Biochemist: The target is a thioesterase domain-containing protein from an unclassified Clostridium, possibly just one domain of it: MEFERGINYYELDGMNVVHHSNYIRYMEEARIYLLDKMGLPYKKIEDNGIMIPVLEVNYKYKYPAKFGDIIVVKVDISEFDGIKLGMKYEIRNKETGKVLGIGETKHCFTNSNMRPISLKKVNKEFYDIFEKYAK

The starting design is a 91-residue minibinder: GTYESSKTLSDGSVVTGYYFVEEDYLVVRDISKEGIREYVFKFDPETGILRYDGKPISKELADAAWELFIEDMKKAGEDPDKLKKLEVPQN

Predicted complex (target, then binder):
């Protein structure tokens, strides 16, 4: 799944490149986009008493983005079994095709009180949708 | 089934282990003054290895995870001797 966005001027650091922290936000935007496209936006999941907290974020910086760039974030489900959810990300410059970085996020499923749950036992419909997109 | 056990660590934080029998997972939730953290351990019932591959954890937390898993296995009616080893990242 690919998500596109432009670079905003206030996302730059003092060296006029995208501040390193913003790549984590771009991964989040891509994750939201993927869930929306799956028919499982965060609001729908949360309205059904399910949370997907981020447990770990890993990102490798390869090349900076600048103001005026359009980035493409490729986001895919890398691991899913109803307890653990893993996602992989590749960020590239749209015009040049240059890879800017690669990332990974790790998640689990909880109820609204942050207690861990089995998605398969709590909501089989949502489980089946995640499983479909994890293939 | 899901089974849970809790203990209090030396700093007063409460740690709860959630054993998801069908998925072969132990999720450890640590509630402290700094917030809530969760650690996902995968159990391999054929080898008896409980594996954690996330960011480094303290020896105390690792020891607690072992003890909580033993208690959860007992609650599930499983032989706790099935647990042979806890593996954490070396590098």
């Amino acid at each position: 799944m690919e998500f596109e966005r432009g670079i905003n001027y206030y996302e730059l650091d003092g060296m006029n490149v995208v501040h390193h922290s913003n790549y984590i936000r771009y991964m989040e935007e891509a994750r939201i986009y993927l869930l929306d496209k799956m028919g499982l936006p965060y609001k729908k999941i949360e309205d059904n008493g399910i949370m997907i907290p981020v447990l770990e974020v890993n990102y490798k910086y390869k090349y900076p983005a600048k103001f005026g760039d359009i980035i493409v974030v490729k986001v895919d489900i890398s691991e899913f079994d109803g307890i653990k959810l893993g996602m992989k990300y590749e960020i590239r410059n749209k015009e040049t095709g240059k890879v800017l970085g690669i990332g990974e996020t790790k998640h689990c499923f909880t109820n609204s009180n942050m207690r861990p749950i089995s998605l398969k036992k709590v909501n089989k419909e949502f489980y089946d949708i995640f499983e479909k997109y994890a293939k | 089934g899901t089974y849970e056990s809790s203990k209090t660590l030396s700093d007063g934080s409460v740690v709860t282990g959630y054993y998801f029998v069908e998925e072969d997972y132990l999720v450890v939730r640590d509630i402290s003054k700094e917030g809530i953290r969760e650690y996902v351990f995968k159990f391999d019932p054929e080898t008896g290895i409980l594996r954690y591959d996330g960011k480094p954890i303290s020896k105390e937390l690792a020891d607690a995870a072992w003890e909580l898993f033993i208690e959860d296995m007992k609650k599930a009616g499983e032989d706790p001797d099935k647990l042979k080893k806890l593996e954490v990242p070396q590098n």

What is the site like?

Structural biologist: The target's strands contribute Leu55, Glu56, Lys84, Lys106 and Cys108. Its loops add Pro53, Asp81, Ile83, Thr110 and the stretch from Asn113 to Ser118, and a helix supplies Lys121. Every structure and outcome here is computed, not measured.

Biochemist: Each mutant is compared with the best design so far, the parent sequence. What about the binder replacements Glu23Gln, in a loop, and Ile36Val, in strand 4?

Structural biologist: The starting design has no reliable placement on the target, so neither old residue has known contacts. The pair is predicted to be harmful, and the mutant's position is just as uncertain.

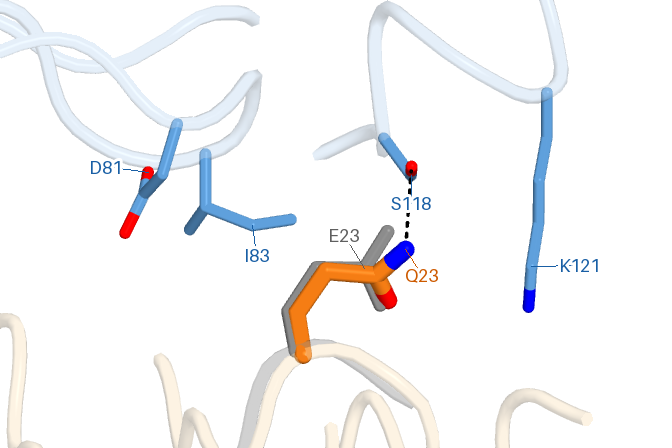
Glu23Gln near target Asp81, Ile83, Ser118 and Lys121, with the old side chain gray, the new one orange and target residues blue. Each close-up shows one of several predicted models, with close polar atoms joined by dashes; the text goes by what most predictions agree on, which may be fewer bonds.

Biochemist: And Phe20Trp in strand 2, with Lys42Arg in strand 4?

Structural biologist: Again the old residues have no assignable partners. The calculation disfavors this pair, and enlarging the two side chains yields no credible complex.

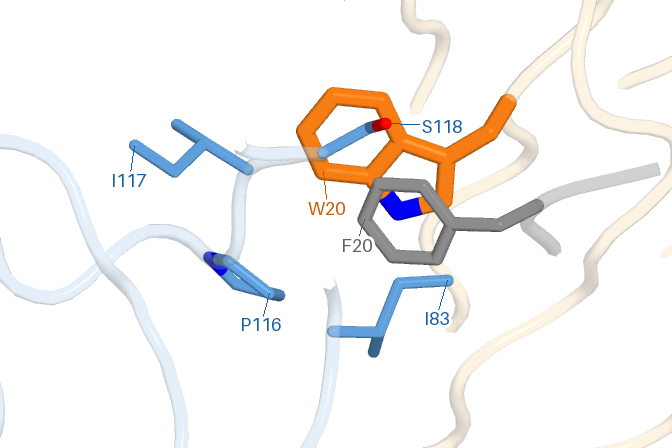
Phe20Trp with target Ile83, Pro116, Ile117 and Ser118.

Biochemist: What if the loop's charge is reversed, with Glu23Lys?

Structural biologist: The glutamate's contacts are still unknown. Lysine is predicted to be harmful, and without a settled pose I cannot say why.

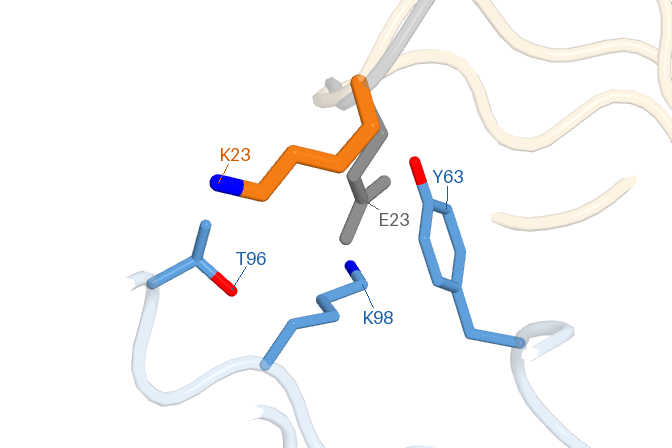
Glu23Lys near target Tyr63, Thr96 and Lys98, with the old binder laid onto the new pose.

Biochemist: How does Tyr25Leu fare, in strand 3?

Structural biologist: The tyrosine has no established partner. Trading it for a purely hydrocarbon side chain is disfavored by the calculation, and the docking remains unresolved.

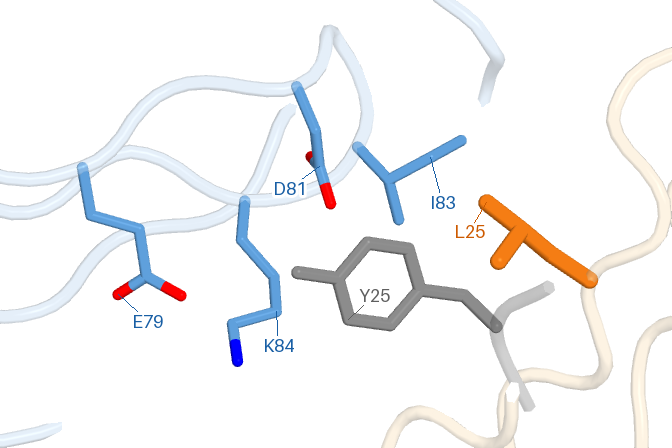
Tyr25Leu with target Glu79, Asp81, Ile83 and Lys84.

Biochemist: And making strand 2 more polar, with Phe20Gln?

Structural biologist: What the ring touches is undetermined. Glutamine is predicted to be harmful, with no trustworthy interface to explain it, so the starting design remains the parent sequence.

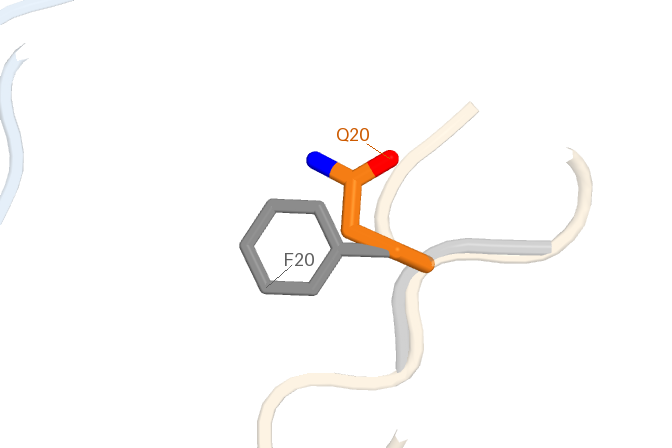
Phe20Gln, with the old binder laid onto the new pose and no target residue close enough to draw.

Biochemist: What about Tyr25His?

Structural biologist: Starting from the same unplaced tyrosine, this replacement is strongly favored by the calculation and enters the parent sequence. The binder now has a defined pose, with His25 hydrogen-bonding to target Asp81 and resting against Ile83. A compact polar ring probably suits both neighbors, whereas leucine cannot make the hydrogen bond and tyrosine may be too long.

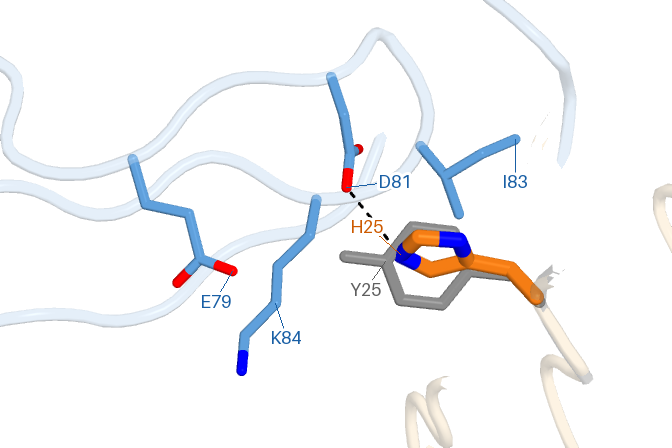
Tyr25His with target Glu79, Asp81, Ile83 and Lys84.

Biochemist: What does Tyr52Arg do, in strand 5?

Structural biologist: The tyrosine only grazes target Glu56. Arginine is predicted to be very harmful, and the pose becomes unreliable despite the acid nearby. So slight a contact does not explain that; the ring may support the binder's own fold.

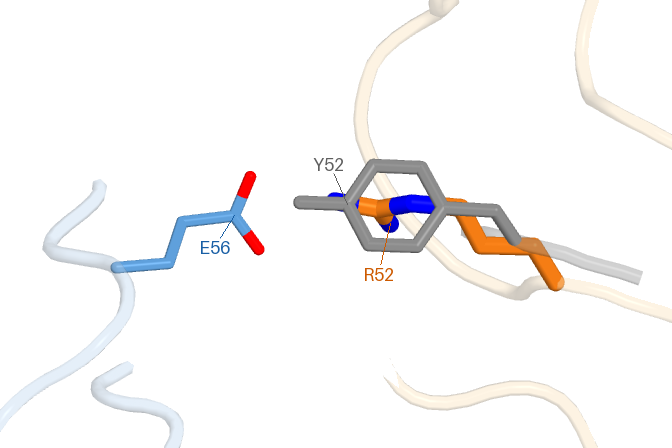
Tyr52Arg beside target Glu56.

Biochemist: And its loop neighbor, with Asp53Gln?

Structural biologist: Asp53 forms salt bridges with target Lys84 and Lys106 and a backbone hydrogen bond to Lys106, though it also lies near the like charge of Glu79. The calculation strongly disfavors glutamine. Only the backbone bond survives, suggesting that attraction to the two lysines outweighs any repulsion.

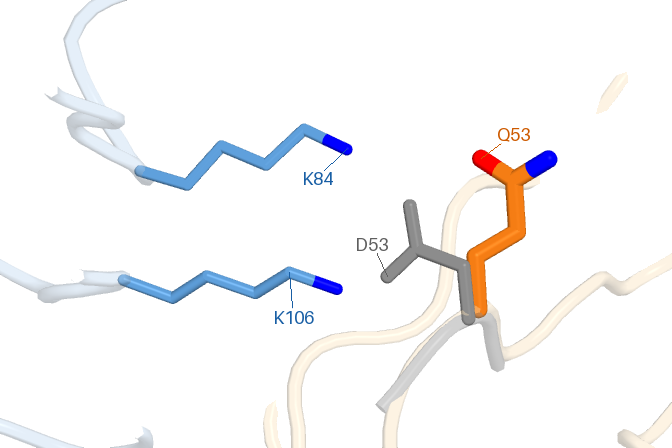
Asp53Gln with target Lys84 and Lys106.

Biochemist: What happens with Arg29Asp, in strand 3?

Structural biologist: Arg29 brushes the target loop from Asn113 to Pro116. Aspartate is predicted to be very harmful, leaving no dependable pose. Those light contacts offer little explanation, although aspartate is much shorter and generally a poor strand former.

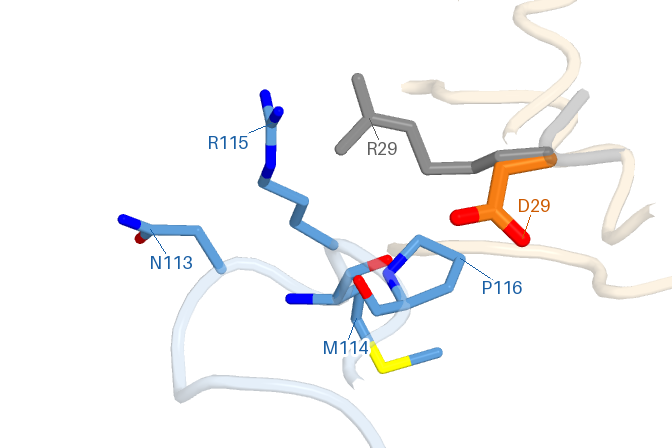
Arg29Asp near target Asn113 to Pro116, with the mutant laid onto the earlier design's pose.

Biochemist: How about Glu23Gln in this parent sequence, together with Val40Ala in strand 4?

Structural biologist: Glu23 lies against target Ile83 and hydrogen-bonds to Ser118, while Val40 leans on Lys84. The pair is heavily disfavored by the calculation, and the binder loses its clear placement. The missing charge, the smaller side chain or both could be responsible.

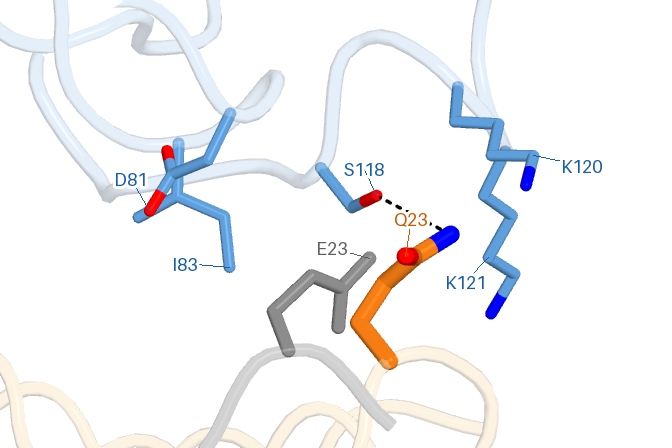
Glu23Gln with target Asp81, Ile83, Ser118, Lys120 and Lys121.

Biochemist: And Glu23Tyr alone?

Structural biologist: This removes the same glutamate from target Ile83 and Ser118. It is predicted to be very harmful, with no convincing pose. Since mutants carrying glutamine or lysine here also fall behind, I infer that the position prefers an acid, perhaps because target Lys121 is nearby.

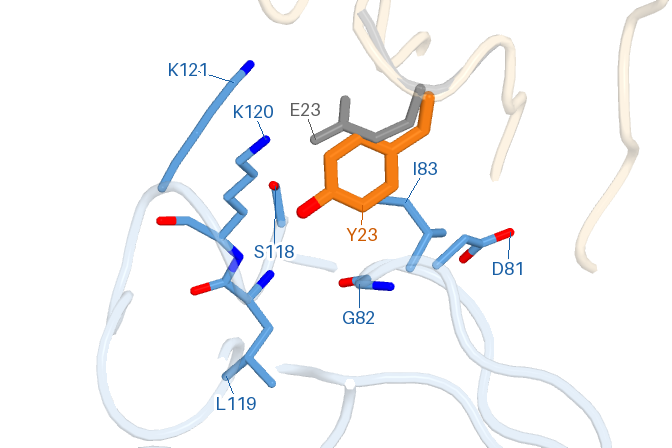
Glu23Tyr near target Ile83, Ser118 and Lys121, with the mutant laid onto the earlier design's pose.

Biochemist: What about Val27Pro, in strand 3?

Structural biologist: Valine sits against target Pro116. The calculation strongly disfavors proline, and the docking becomes uncertain. Proline lacks a backbone NH for strand pairing, so it probably distorts the binder's sheet.

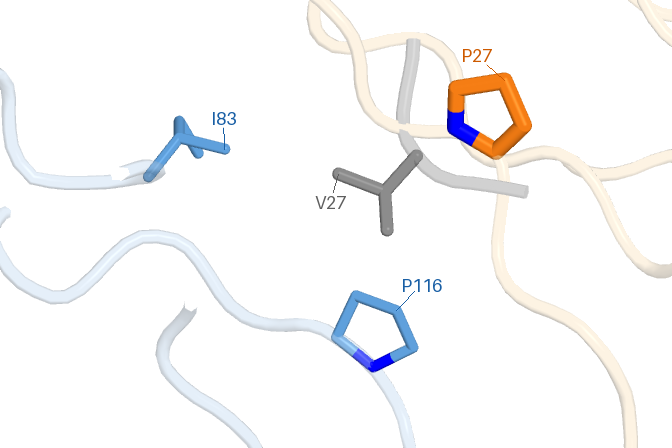
Val27Pro with target Ile83 and Pro116, the mutant laid onto the earlier design's pose.

Biochemist: And removing a loop side chain, with Lys55Gly?

Structural biologist: Binder Lys55 rests on target Glu56, makes a backbone hydrogen bond with it, and also bonds to the backbone of Val57. Glycine is predicted to be harmless but no improvement, so lysine stays. Only the backbone bond to Glu56 persists, which suggests the side chain is dispensable.

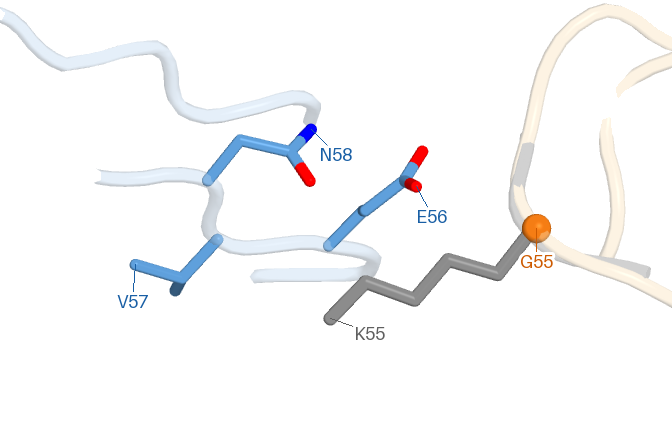
Lys55Gly with target Glu56, Val57 and Asn58.

Biochemist: What if Arg29Lys is combined with Lys55Leu?

Structural biologist: Arg29 skims target Asn113 to Pro116, and Lys55 meets Glu56 and Val57. The calculation neither favors nor disfavors the pair, and the parent sequence is unchanged. Lys29 skims the same loop, while binder Leu55 keeps the packing and backbone bond with Glu56 but loses Val57. Unlike aspartate, a long basic residue seems acceptable at 29.

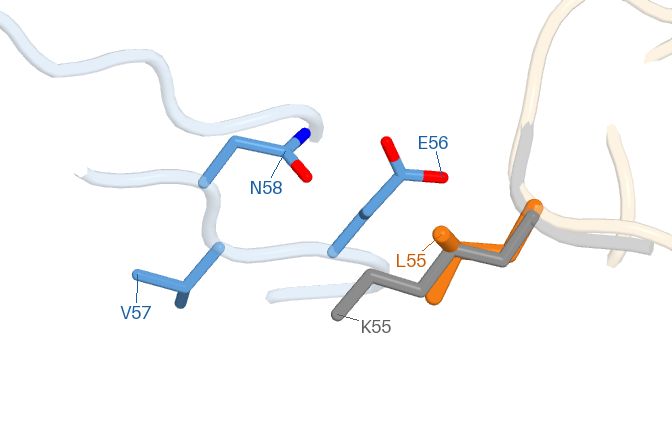
Lys55Leu with target Glu56, Val57 and Asn58.

Biochemist: And Tyr18Phe, in strand 2, with Lys55Tyr?

Structural biologist: Tyr18 lies against target Arg115 and Pro116, and Lys55 has the contacts just described. Together the replacements are predicted to be helpful, and both join the parent sequence. Phe18 keeps the same partners, and Tyr55 retains the packing and backbone bond with Glu56 while losing the bond to Val57. The contacts do not explain the gain, and neither replacement can be credited alone.

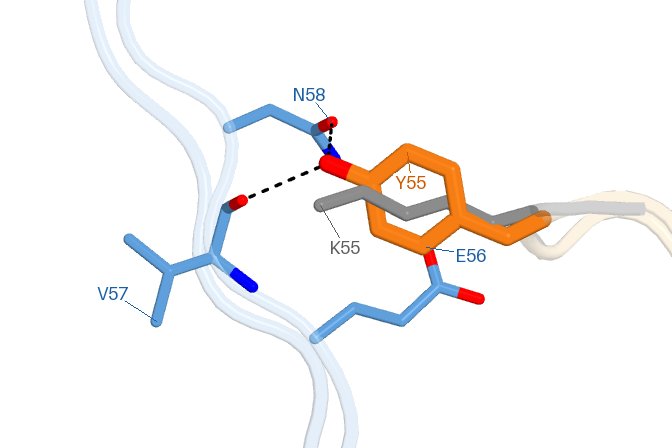
Lys55Tyr with target Glu56, Val57 and Asn58.

Biochemist: How does Phe20Leu do?

Structural biologist: In this pose, Phe20 nestles among target Ile83, Pro116, Ile117 and Ser118. Leucine is strongly disfavored by the calculation, and no firm pose remains. Hydrophobicity alone seems insufficient. The phenyl ring's size and flat shape may matter, consistent with the earlier glutamine and tryptophan mutants, though those lacked a reliable pose too.

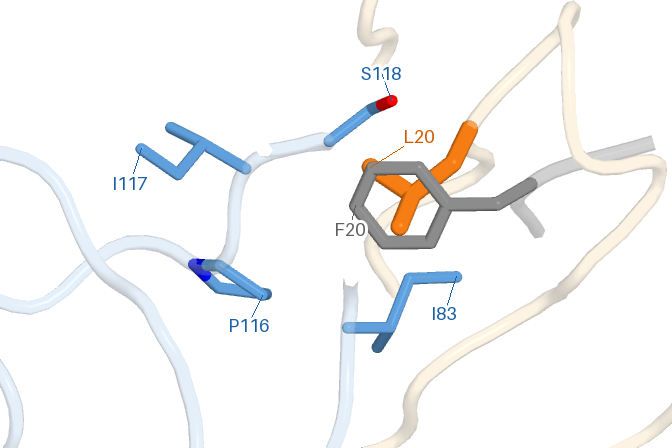
Phe20Leu with target Ile83, Pro116, Ile117 and Ser118.

Biochemist: What about Glu4Asp, in strand 1?

Structural biologist: Glu4 forms a salt bridge with target Arg115. Shortening it is predicted to be very harmful, and the binder's position becomes doubtful. The charge is unchanged, so aspartate may fall short of the arginine or suit the strand less well.

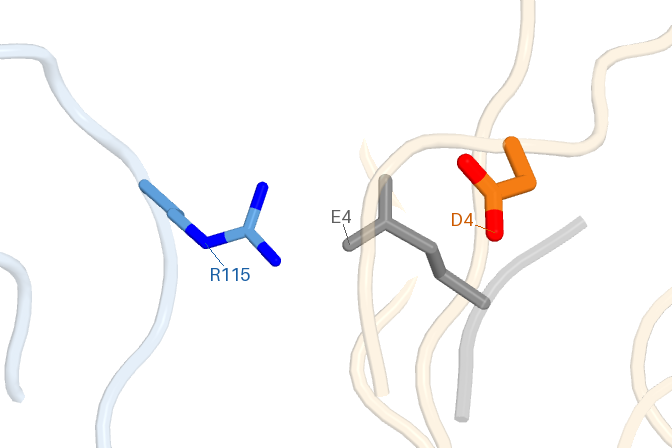
Glu4Asp beside target Arg115, with the mutant laid onto the earlier design's pose.

Biochemist: And Glu38Phe, in strand 4?

Structural biologist: Glu38 presses against target Leu55, Cys108, Met114 and Pro116. The calculation favors phenylalanine, which is carried forward. The ring keeps those partners and also reaches Pro53 and Thr110. This largely nonpolar patch probably accommodates a ring better than a carboxylate, which is costly to strip of water. Binder Arg29 also gains a hydrogen bond to the backbone of target Met114, although it now sits near the like charge of Arg115.

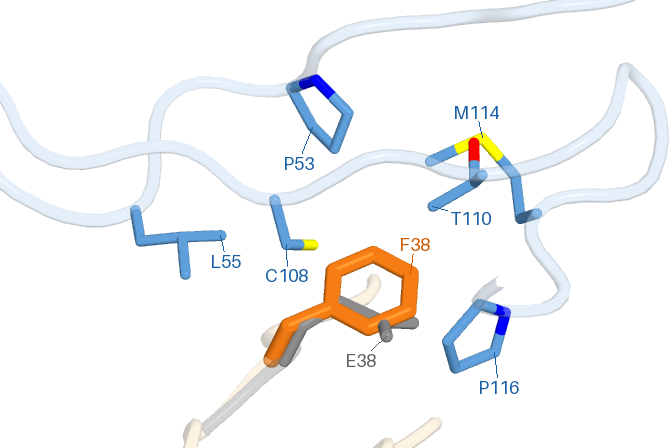
Glu38Phe with target Pro53, Leu55, Cys108, Thr110, Met114 and Pro116.

Biochemist: What does Phe18Asp do?

Structural biologist: Phe18 covers target Arg115 and Pro116. Aspartate is predicted to be very harmful. It loses Pro116 and makes only glancing contact with Arg115, while binder Glu23 loses a salt bridge to target Lys121. Tyrosine and phenylalanine both pack here, so a ring seems more useful than an opposite charge.

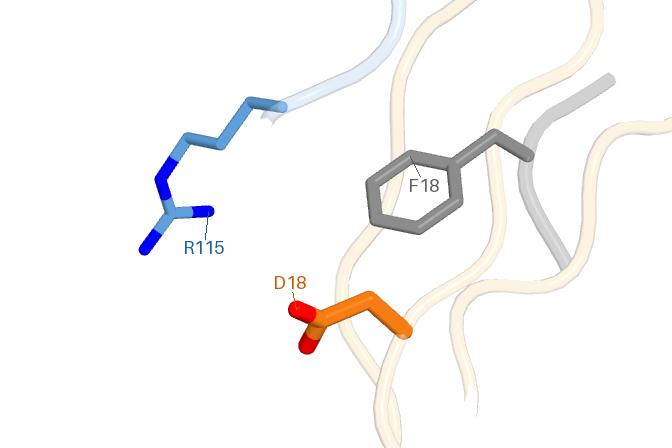
Phe18Asp beside target Arg115, with the old binder laid onto the new pose.

Biochemist: Which design is best overall?

Structural biologist: The one carrying Tyr25His, Tyr18Phe, Lys55Tyr and Glu38Phe, which the calculation strongly favors over the start and places confidently: GTYESSKTLSDGSVVTGFYFVEEDHLVVRDISKEGIRFYVFKFDPETGILRYDGYPISKELADAAWELFIEDMKKAGEDPDKLKKLEVPQN

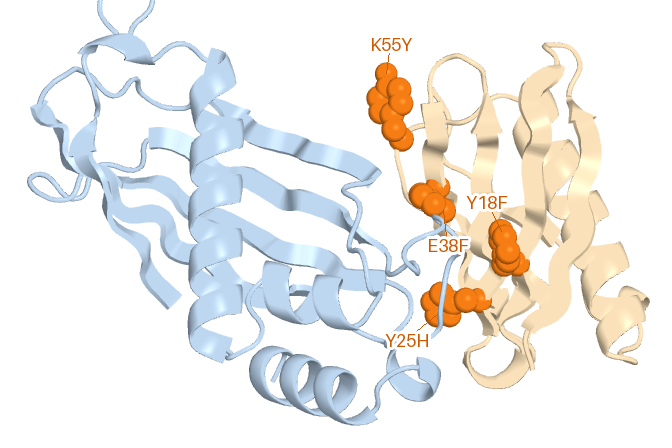
The final complex, with the target pale blue, the binder pale orange and side chains that differ from the start as orange spheres.

Biochemist: So what does this target want from a binder?

Structural biologist: The predictions favor nonpolar packing around target Pro116, supplied by binder Phe18, Phe20, Val27 and Phe38, with the last reaching toward target Leu55 and Cys108. They favor histidine at binder position 25, beside target Asp81 and Ile83. Around this core they favor well-placed acids on the binder: Glu4 for target Arg115, Asp53 for Lys84 and Lys106, and Glu23 for Ser118 and Lys121. Binder Glu22 also pairs with Lys121, though it is never varied. Position 55 tolerates diverse side chains, all keeping the backbone bond to target Glu56.

The predictions argue against shortening Glu4, neutralizing Asp53, or giving up the rings at 18, 20 and 52. They also disfavor proline at 27, aspartate at 29, and a charge left against the nonpolar patch at 38.